A helical surface that mixes hydrophobic and polar side chains poses a double problem: a binder must cover the greasy groups while leaving the polar ones hydrogen-bonded, either to itself or to water. The target here, a putative membrane protein from Pontibacter, presents such a surface to a nanobody. All structures and binding outcomes that follow come from computation, and none has been measured.

The target sequence, possibly one domain of the protein, is: MKRAKDLRWRLLLLFVPLAFLAACDDDDDDDIDLPRLTAQEFVQRAAASDMFEIQTGNMALQKSTMQEVRDFAQEIVTDHTASSQELMTLAQQKNLQVPTTLPQDKQAIVSRLDGKTGVPFDKDFADVQEEAHEDAVELYEQAVEDLDDAELRAFAQKTLPALRMHLDHARELDDMTDAL

The starting nanobody is: EVQLVESGGGLVQAGGSLRLFCAASGFPVNLFPMAWLRQAPGKRREWVADINVGGKTNYADSVKDRFTISRDNAKNTVSLQMNSLKPEDTAIYFCARATGYKPRGGGWDDDPGTYWGQGTQVTVSS

In silico complex, binder last:
Amino acid sequence: MKRAKDLRWRLLLLFVPLAFLAACDDDDDDDIDLPRLTAQEFVQRAAASDMFEIQTGNMALQKSTMQEVRDFAQEIVTDHTASSQELMTLAQQKNLQVPTTLPQDKQAIVSRLDGKTGVPFDKDFADVQEEAHEDAVELYEQAVEDLDDAELRAFAQKTLPALRMHLDHARELDDMTDAL
Amino acid sequence: EVQLVESGGGLVQAGGSLRLFCAASGFPVNLFPMAWLRQAPGKRREWVADINVGGKTNYADSVKDRFTISRDNAKNTVSLQMNSLKPEDTAIYFCARATGYKPRGGGWDDDPGTYWGQGTQVTVSS
């Protein structure tokens, strides 16, 4: 009775929290009851992040004449290309699916950036990079906490210091380009 | 594993045309600048053409208006259409993926993020 009652109650809670998550932002301490980040979800989101950073970084290297933007973009392309290759190797070894296209919201940002030049491009690029790296740090912190797979967890832990440094640099770049 | 495999080279008479293909694996070709370089016998490798992530193309003066670089994202390939070929176009042609600044006039050999294919021979007879 206790075991069947507990199982049925836990299934009901899973349905209710999933509906709640679809409707609301997380803003309280009940995050420990939320679905954990899975290995497949991490690989999909981390790979999409790397593709976005590589594509927009290479775009900035071709479009921007501001040295600080170009220096940041080179750092991003170099580091995310390396992490992407390592992530792809791990995903292949574990039979996890790796996306080959950007999500629609990221593709919209790429299109918006591509339509800009000069100072407007530099300002938008810096703002985009700050937000994208805030999201990437949060994802990788969640991966360190949640992932059961020891190798993916170690990859996330190893990568976090670089992402945090990228975020610091993106914030400095955004401050600089805001002053333009 | 990142790989670039060139094909489509061969022997062609001056004034003729040839199309080179670069099959990429291990990455999507639209994320990086992609380039064609060539190396003639006894010469340094030189930049021929490139296509950036936005699809803008650039050409060396020696091939401008004769060569066209293009990208097929669905097939994950880059190609080089070569028209009005001259004996001085004789070279091994290499496909490359770049990850940094494109140096004007070449120099991508020194970028550790640049990956090269094995090359395909193009020979233009008089």

Numbering runs sequentially along each chain, without an antibody scheme. Residues belong to the nanobody unless assigned to the target. Each candidate is compared with the parent, the best design so far, and its swaps are kept only if it replaces that parent.

The first candidate carries T99I in the CDR3 loop, where Thr99 grazes target Asn58 and Val77. Predicted affinity falls. No reliable binding pose emerges, so the contacts cannot say why.

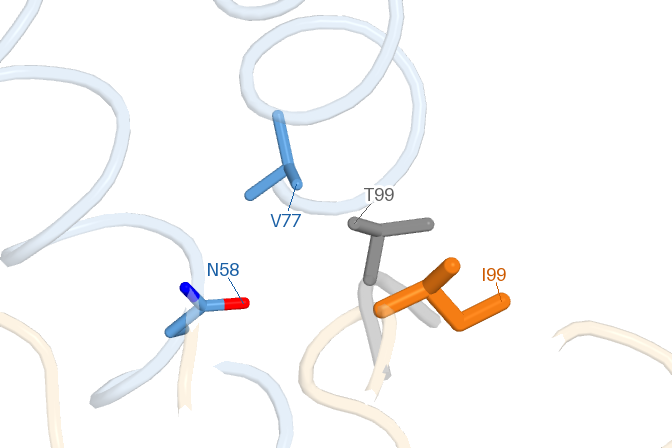
T99I near target Asn58 and Val77, with the old side chain gray, the new one orange and target residues blue. Dashes in these pictures mark polar contacts in a single prediction; only those that persist from model to model count as bonds in the text.

N52R/G54S alters CDR2, where Asn52 rests against target Gln62 and Gly54 just reaches target Asp114. The pair is predicted to weaken binding, and the nanobody cannot be placed with confidence. A long, charged arginine may fit poorly here, but the two effects cannot be separated.

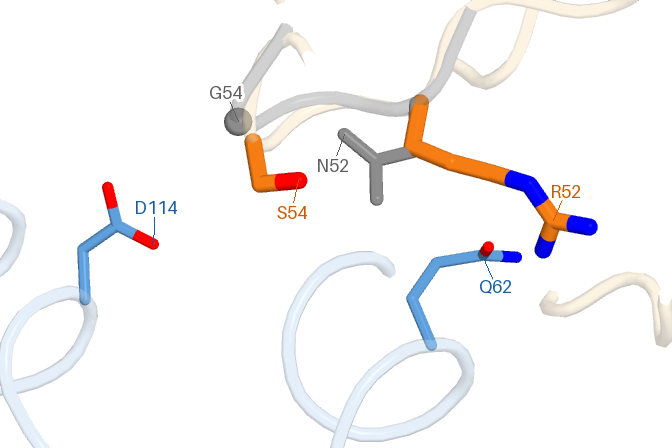
N52R/G54S laid onto the parent's pose, with target Gln62 and Asp114.

In CDR1, L31I replaces a leucine that lies against target Met51, Ile54 and Gln55 and hydrogen-bonds through its backbone to target Asn58. Predicted affinity rises sharply, and this candidate becomes the parent. Ile31 keeps the same partners, while Pro28 gains contact with target Met51. Moving the branch closer to the backbone may seat the loop better on this largely hydrophobic patch.

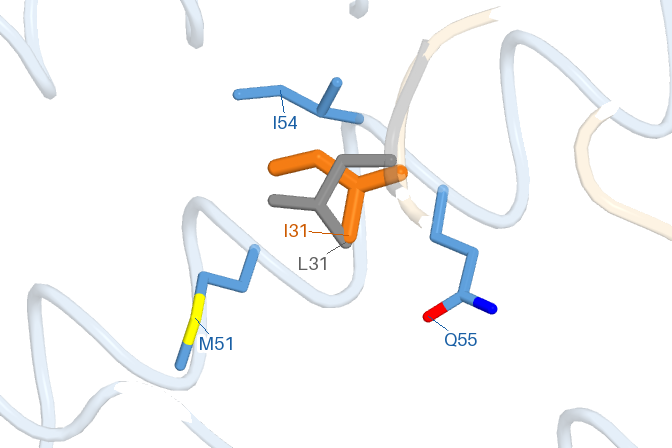
L31I with target Met51, Ile54 and Gln55.

P33I exchanges a CDR1 proline that leans on target Asn58. The swap is predicted to destabilize the complex severely, leaving no dependable pose. Proline restricts the backbone, so its ring may hold the loop in a shape that isoleucine cannot maintain.

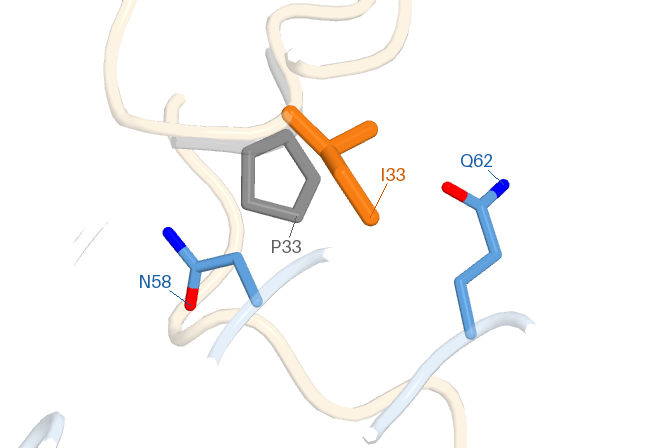
P33I with target Asn58 and Gln62.

P28I makes the same exchange at the proline now touching target Met51. Binding is predicted to weaken. Ile28 touches both Met51 and Thr100 of the target, but the nanobody shifts, suggesting that the added reach does not repay a change in the loop's seating.

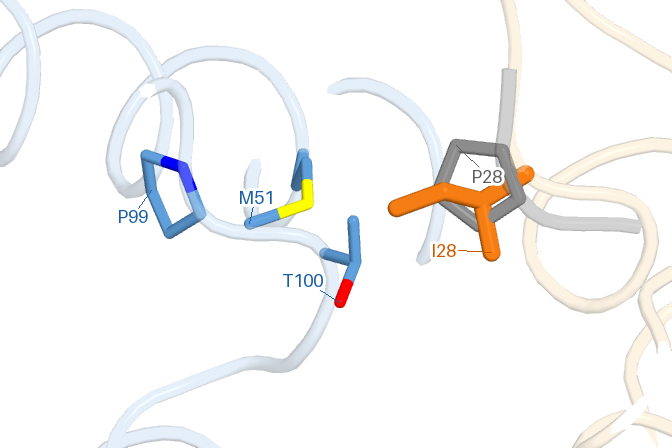
P28I with target Met51, Pro99 and Thr100.

T99I/Y101N changes two CDR3 residues. In this parent, Thr99 brushes target Asn58 and Gln74, and Tyr101 lies against target Leu61 and Arg70. The pair is predicted to strengthen binding, and both swaps are kept. Ile99 now meets target Val77, a natural hydrophobic partner, and Asn101 contacts target Gln62. Shedding the large ring may let the loop accommodate an isoleucine that was unfavorable alone, although that earlier candidate also lacked Ile31. Neither swap can take sole credit.

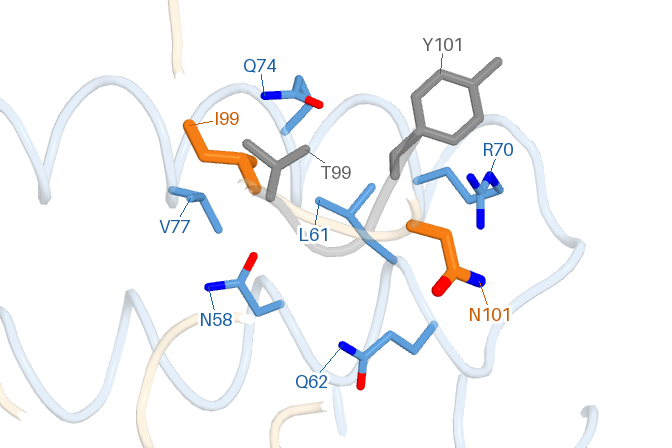
T99I/Y101N with target Asn58, Leu61, Gln62, Arg70, Gln74 and Val77.

G54S now appears by itself, at a glycine making only glancing contact with target Gln62. It is predicted to stabilize the complex and joins the parent. Ser54 hydrogen-bonds to target Asp114, whose carboxylate is a good acceptor for a hydroxyl, and this probably explains the gain. Suspicion for the earlier CDR2 loss therefore falls on Arg52, though the parent has changed since then.

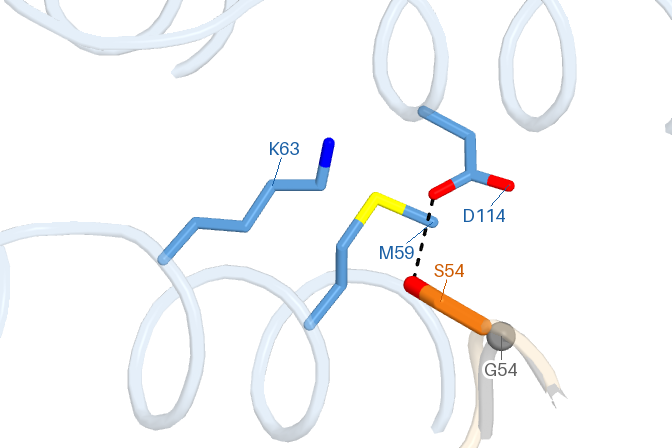
G54S with target Met59, Lys63 and Asp114.

G100S adds a side chain to a CDR3 glycine whose backbone hydrogen-bonds to target Asn58 and Gln62. Predicted affinity drops. Ser100 loses both bonds and merely skims target Leu61 and Gln74. The backbone's close approach may depend on glycine's small size or unusual conformational freedom.

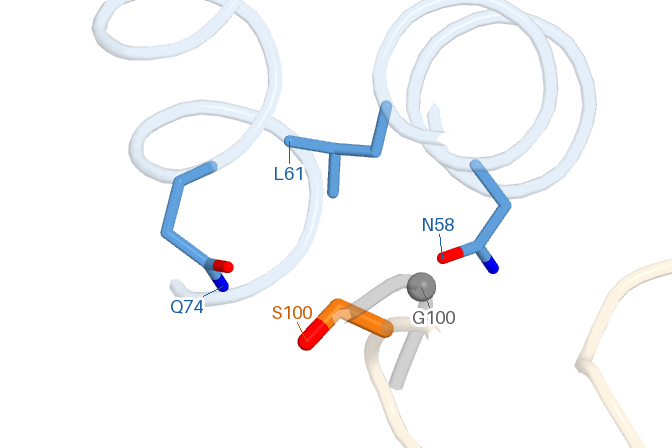
G100S with target Asn58, Leu61 and Gln74.

F32M puts a flexible chain in place of the CDR1 ring that sits against target Ile54 and Thr81. This is predicted to weaken binding greatly. Met32 retains both neighbors, and Ser54 even gains a hydrogen bond to target Gln62, so the contacts alone do not explain the loss. A flat, rigid ring may simply fill the space better.

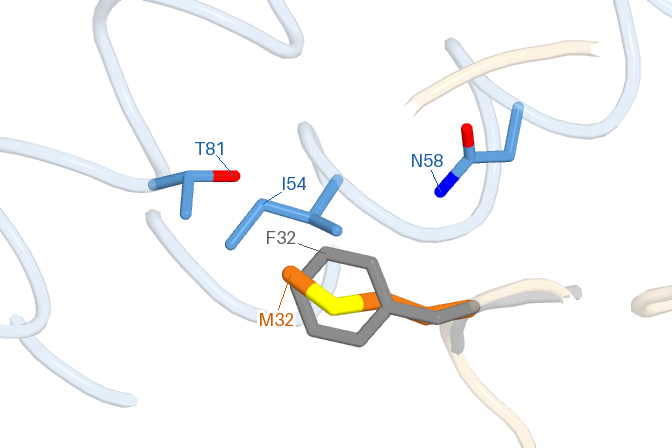
F32M with target Ile54, Asn58 and Thr81.

G100H returns to the glycine bonded to target Asn58 and Gln62. The complex is predicted to be less stable. His100 makes only faint contact with target Asn58, Leu61 and Gln74, the backbone bonds disappear, and Ile99 leaves target Val77. That both serine and histidine break these bonds suggests there is little room for any side chain.

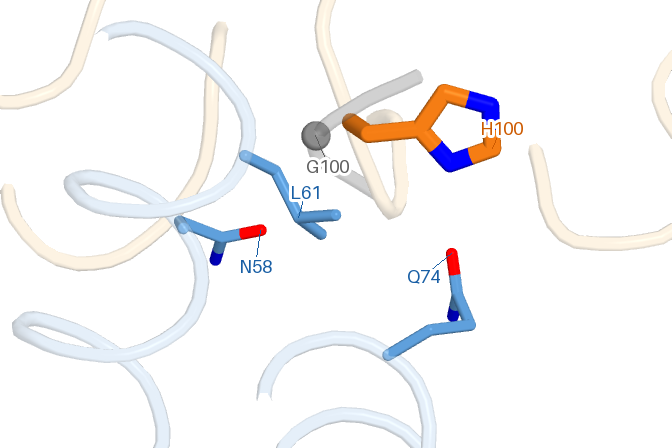
G100H with target Asn58, Leu61 and Gln74.

S54M replaces the serine that hydrogen-bonds to target Asp114. Predicted affinity falls steeply. The nanobody adopts a different pose, with Met54 against target Met51 and Ile54, the patch used by CDR1 in the parent. A methionine side chain cannot donate the serine's hydrogen bond, and its preference for hydrophobic neighbors may encourage the poorer arrangement.

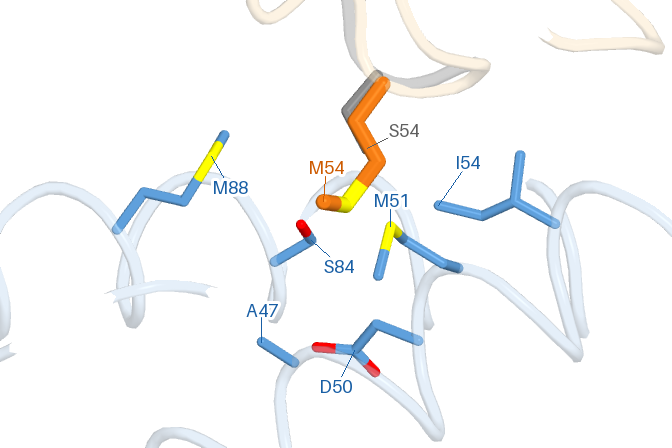
S54M with the parent laid onto the new pose, showing target Ala47, Asp50, Met51, Ile54, Ser84 and Met88.

In R97Y, the swap is at a CDR3 arginine that lightly touches target Thr81 and Gln85. It is predicted to destabilize the complex markedly. Tyr97 only grazes target Gln85 and the pose shifts, so that Ile99 gains target Thr81 while Gly100 loses its bond to target Asn58. Arg97 may thus support the loop's position despite making little direct contact.

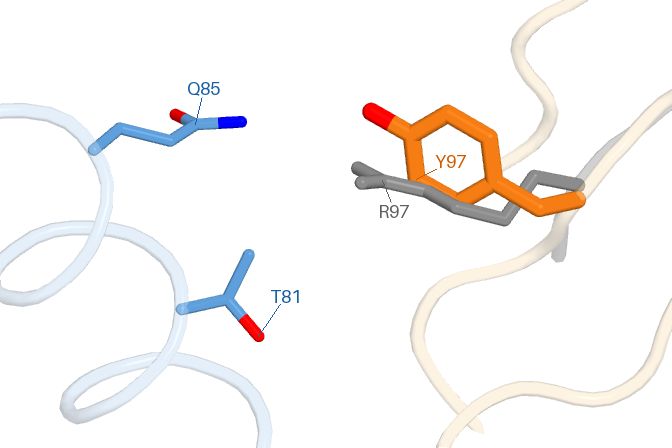
R97Y with target Thr81 and Gln85.

I31P changes the isoleucine covering target Met51, Ile54 and Gln55. Binding is predicted to weaken. Pro31 preserves those contacts and the backbone bond to target Asn58. Elsewhere, Asn30 and Arg97 gain hydrogen bonds to target Gln55 and Gln85, respectively, and Asn76 meets target Thr100, but Pro33 parts from target Asn58. The additions apparently do not offset a poorer fit of CDR1.

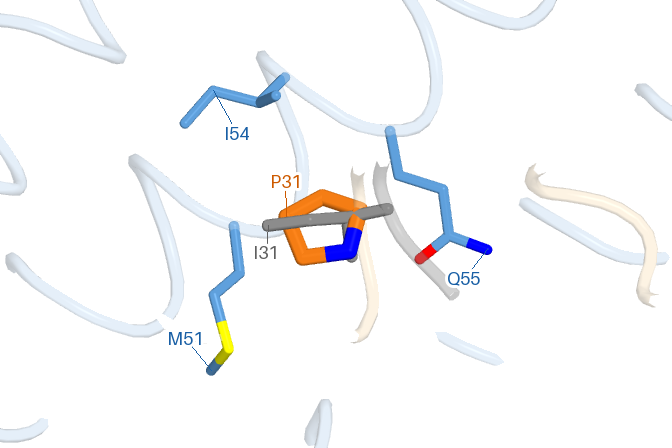
I31P with target Met51, Ile54 and Gln55.

F32W enlarges the ring resting on target Ile54 and Thr81. Predicted affinity falls, even though Trp32 keeps both contacts and also reaches target Val77. The loss is milder than with methionine, consistent with a site that prefers an aromatic ring of phenylalanine's size.

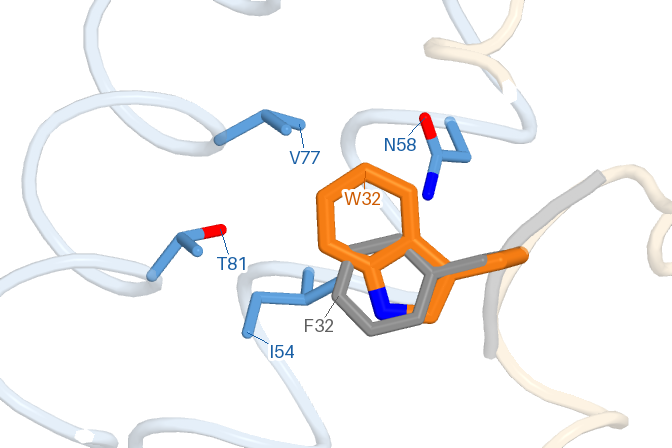
F32W with target Ile54, Asn58, Val77 and Thr81.

F32Q offers a polar amide to the same neighbors, target Ile54 and Thr81. A large fall in predicted affinity follows. Gln32 touches target Ile54 and hydrogen-bonds to target Asn58 and Thr81. Ile99 gains target Thr81 and Asn101 gains target Leu61, while Pro33 loses target Asn58. The new bonds probably do little more than replace bonds to water, leaving the loss of the ring uncompensated.

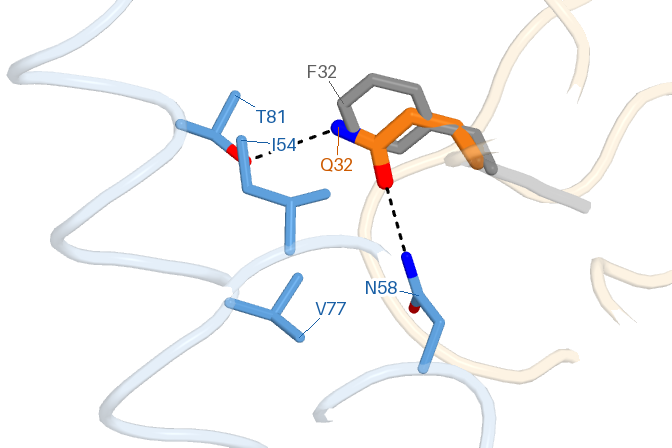
F32Q with target Ile54, Asn58, Val77 and Thr81.

I31T keeps a branch near the backbone but makes the residue on target Met51, Ile54 and Gln55 smaller and more polar. The swap is predicted to weaken binding substantially. Thr31 holds those partners and the backbone bond, yet the pose shifts and Pro33 again loses target Asn58. Branching alone seems insufficient without isoleucine's hydrophobic bulk.

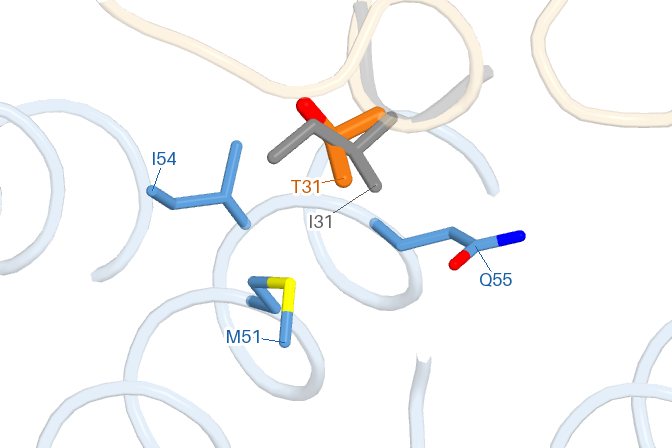
I31T with target Met51, Ile54 and Gln55.

The best design overall carries L31I/G54S/T99I/Y101N. Its interface is modelled with confidence, and its predicted affinity is far above that of the starting nanobody.

Its sequence is: EVQLVESGGGLVQAGGSLRLFCAASGFPVNIFPMAWLRQAPGKRREWVADINVSGKTNYADSVKDRFTISRDNAKNTVSLQMNSLKPEDTAIYFCARAIGNKPRGGGWDDDPGTYWGQGTQVTVSS

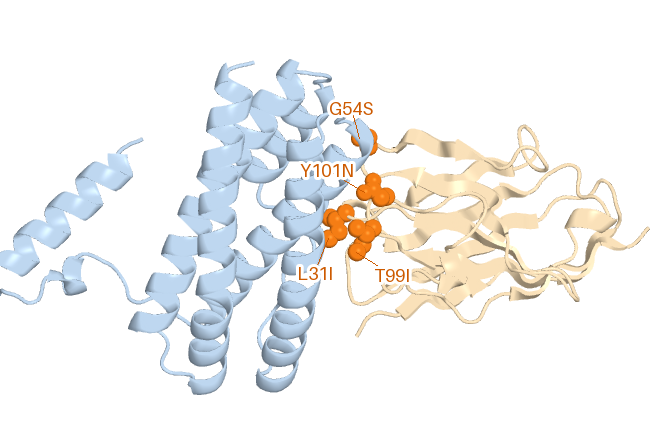
The final complex, with the target pale blue, the nanobody pale orange and the side chains changed by L31I/G54S/T99I/Y101N as orange spheres.

For this target, the predictions favor closely fitted hydrophobic side chains: Ile31 over target Met51, Ile54 and Gln55, Phe32 against target Ile54 and Thr81, and Ile99, introduced together with Asn101, on target Val77. They favor keeping prolines at 28 and 33 and arginine at 97, probably to position the loops. The polar contacts are best served by small residues, with Ser54 bonding to target Asp114 and Gly100 presenting its backbone to target Asn58 and Gln62. Asn52 on target Gln62, Val53 on target Asn58 and Met59, and Tyr115 bonded to target Gln85 complete the interface, though none is varied alone.

The predictions disfavor a side chain at 100, a long hydrophobic one at 54, and polar or differently shaped replacements at 31 and 32. Extra contacts are a poor guide here, since several candidates gain them and still lose predicted affinity.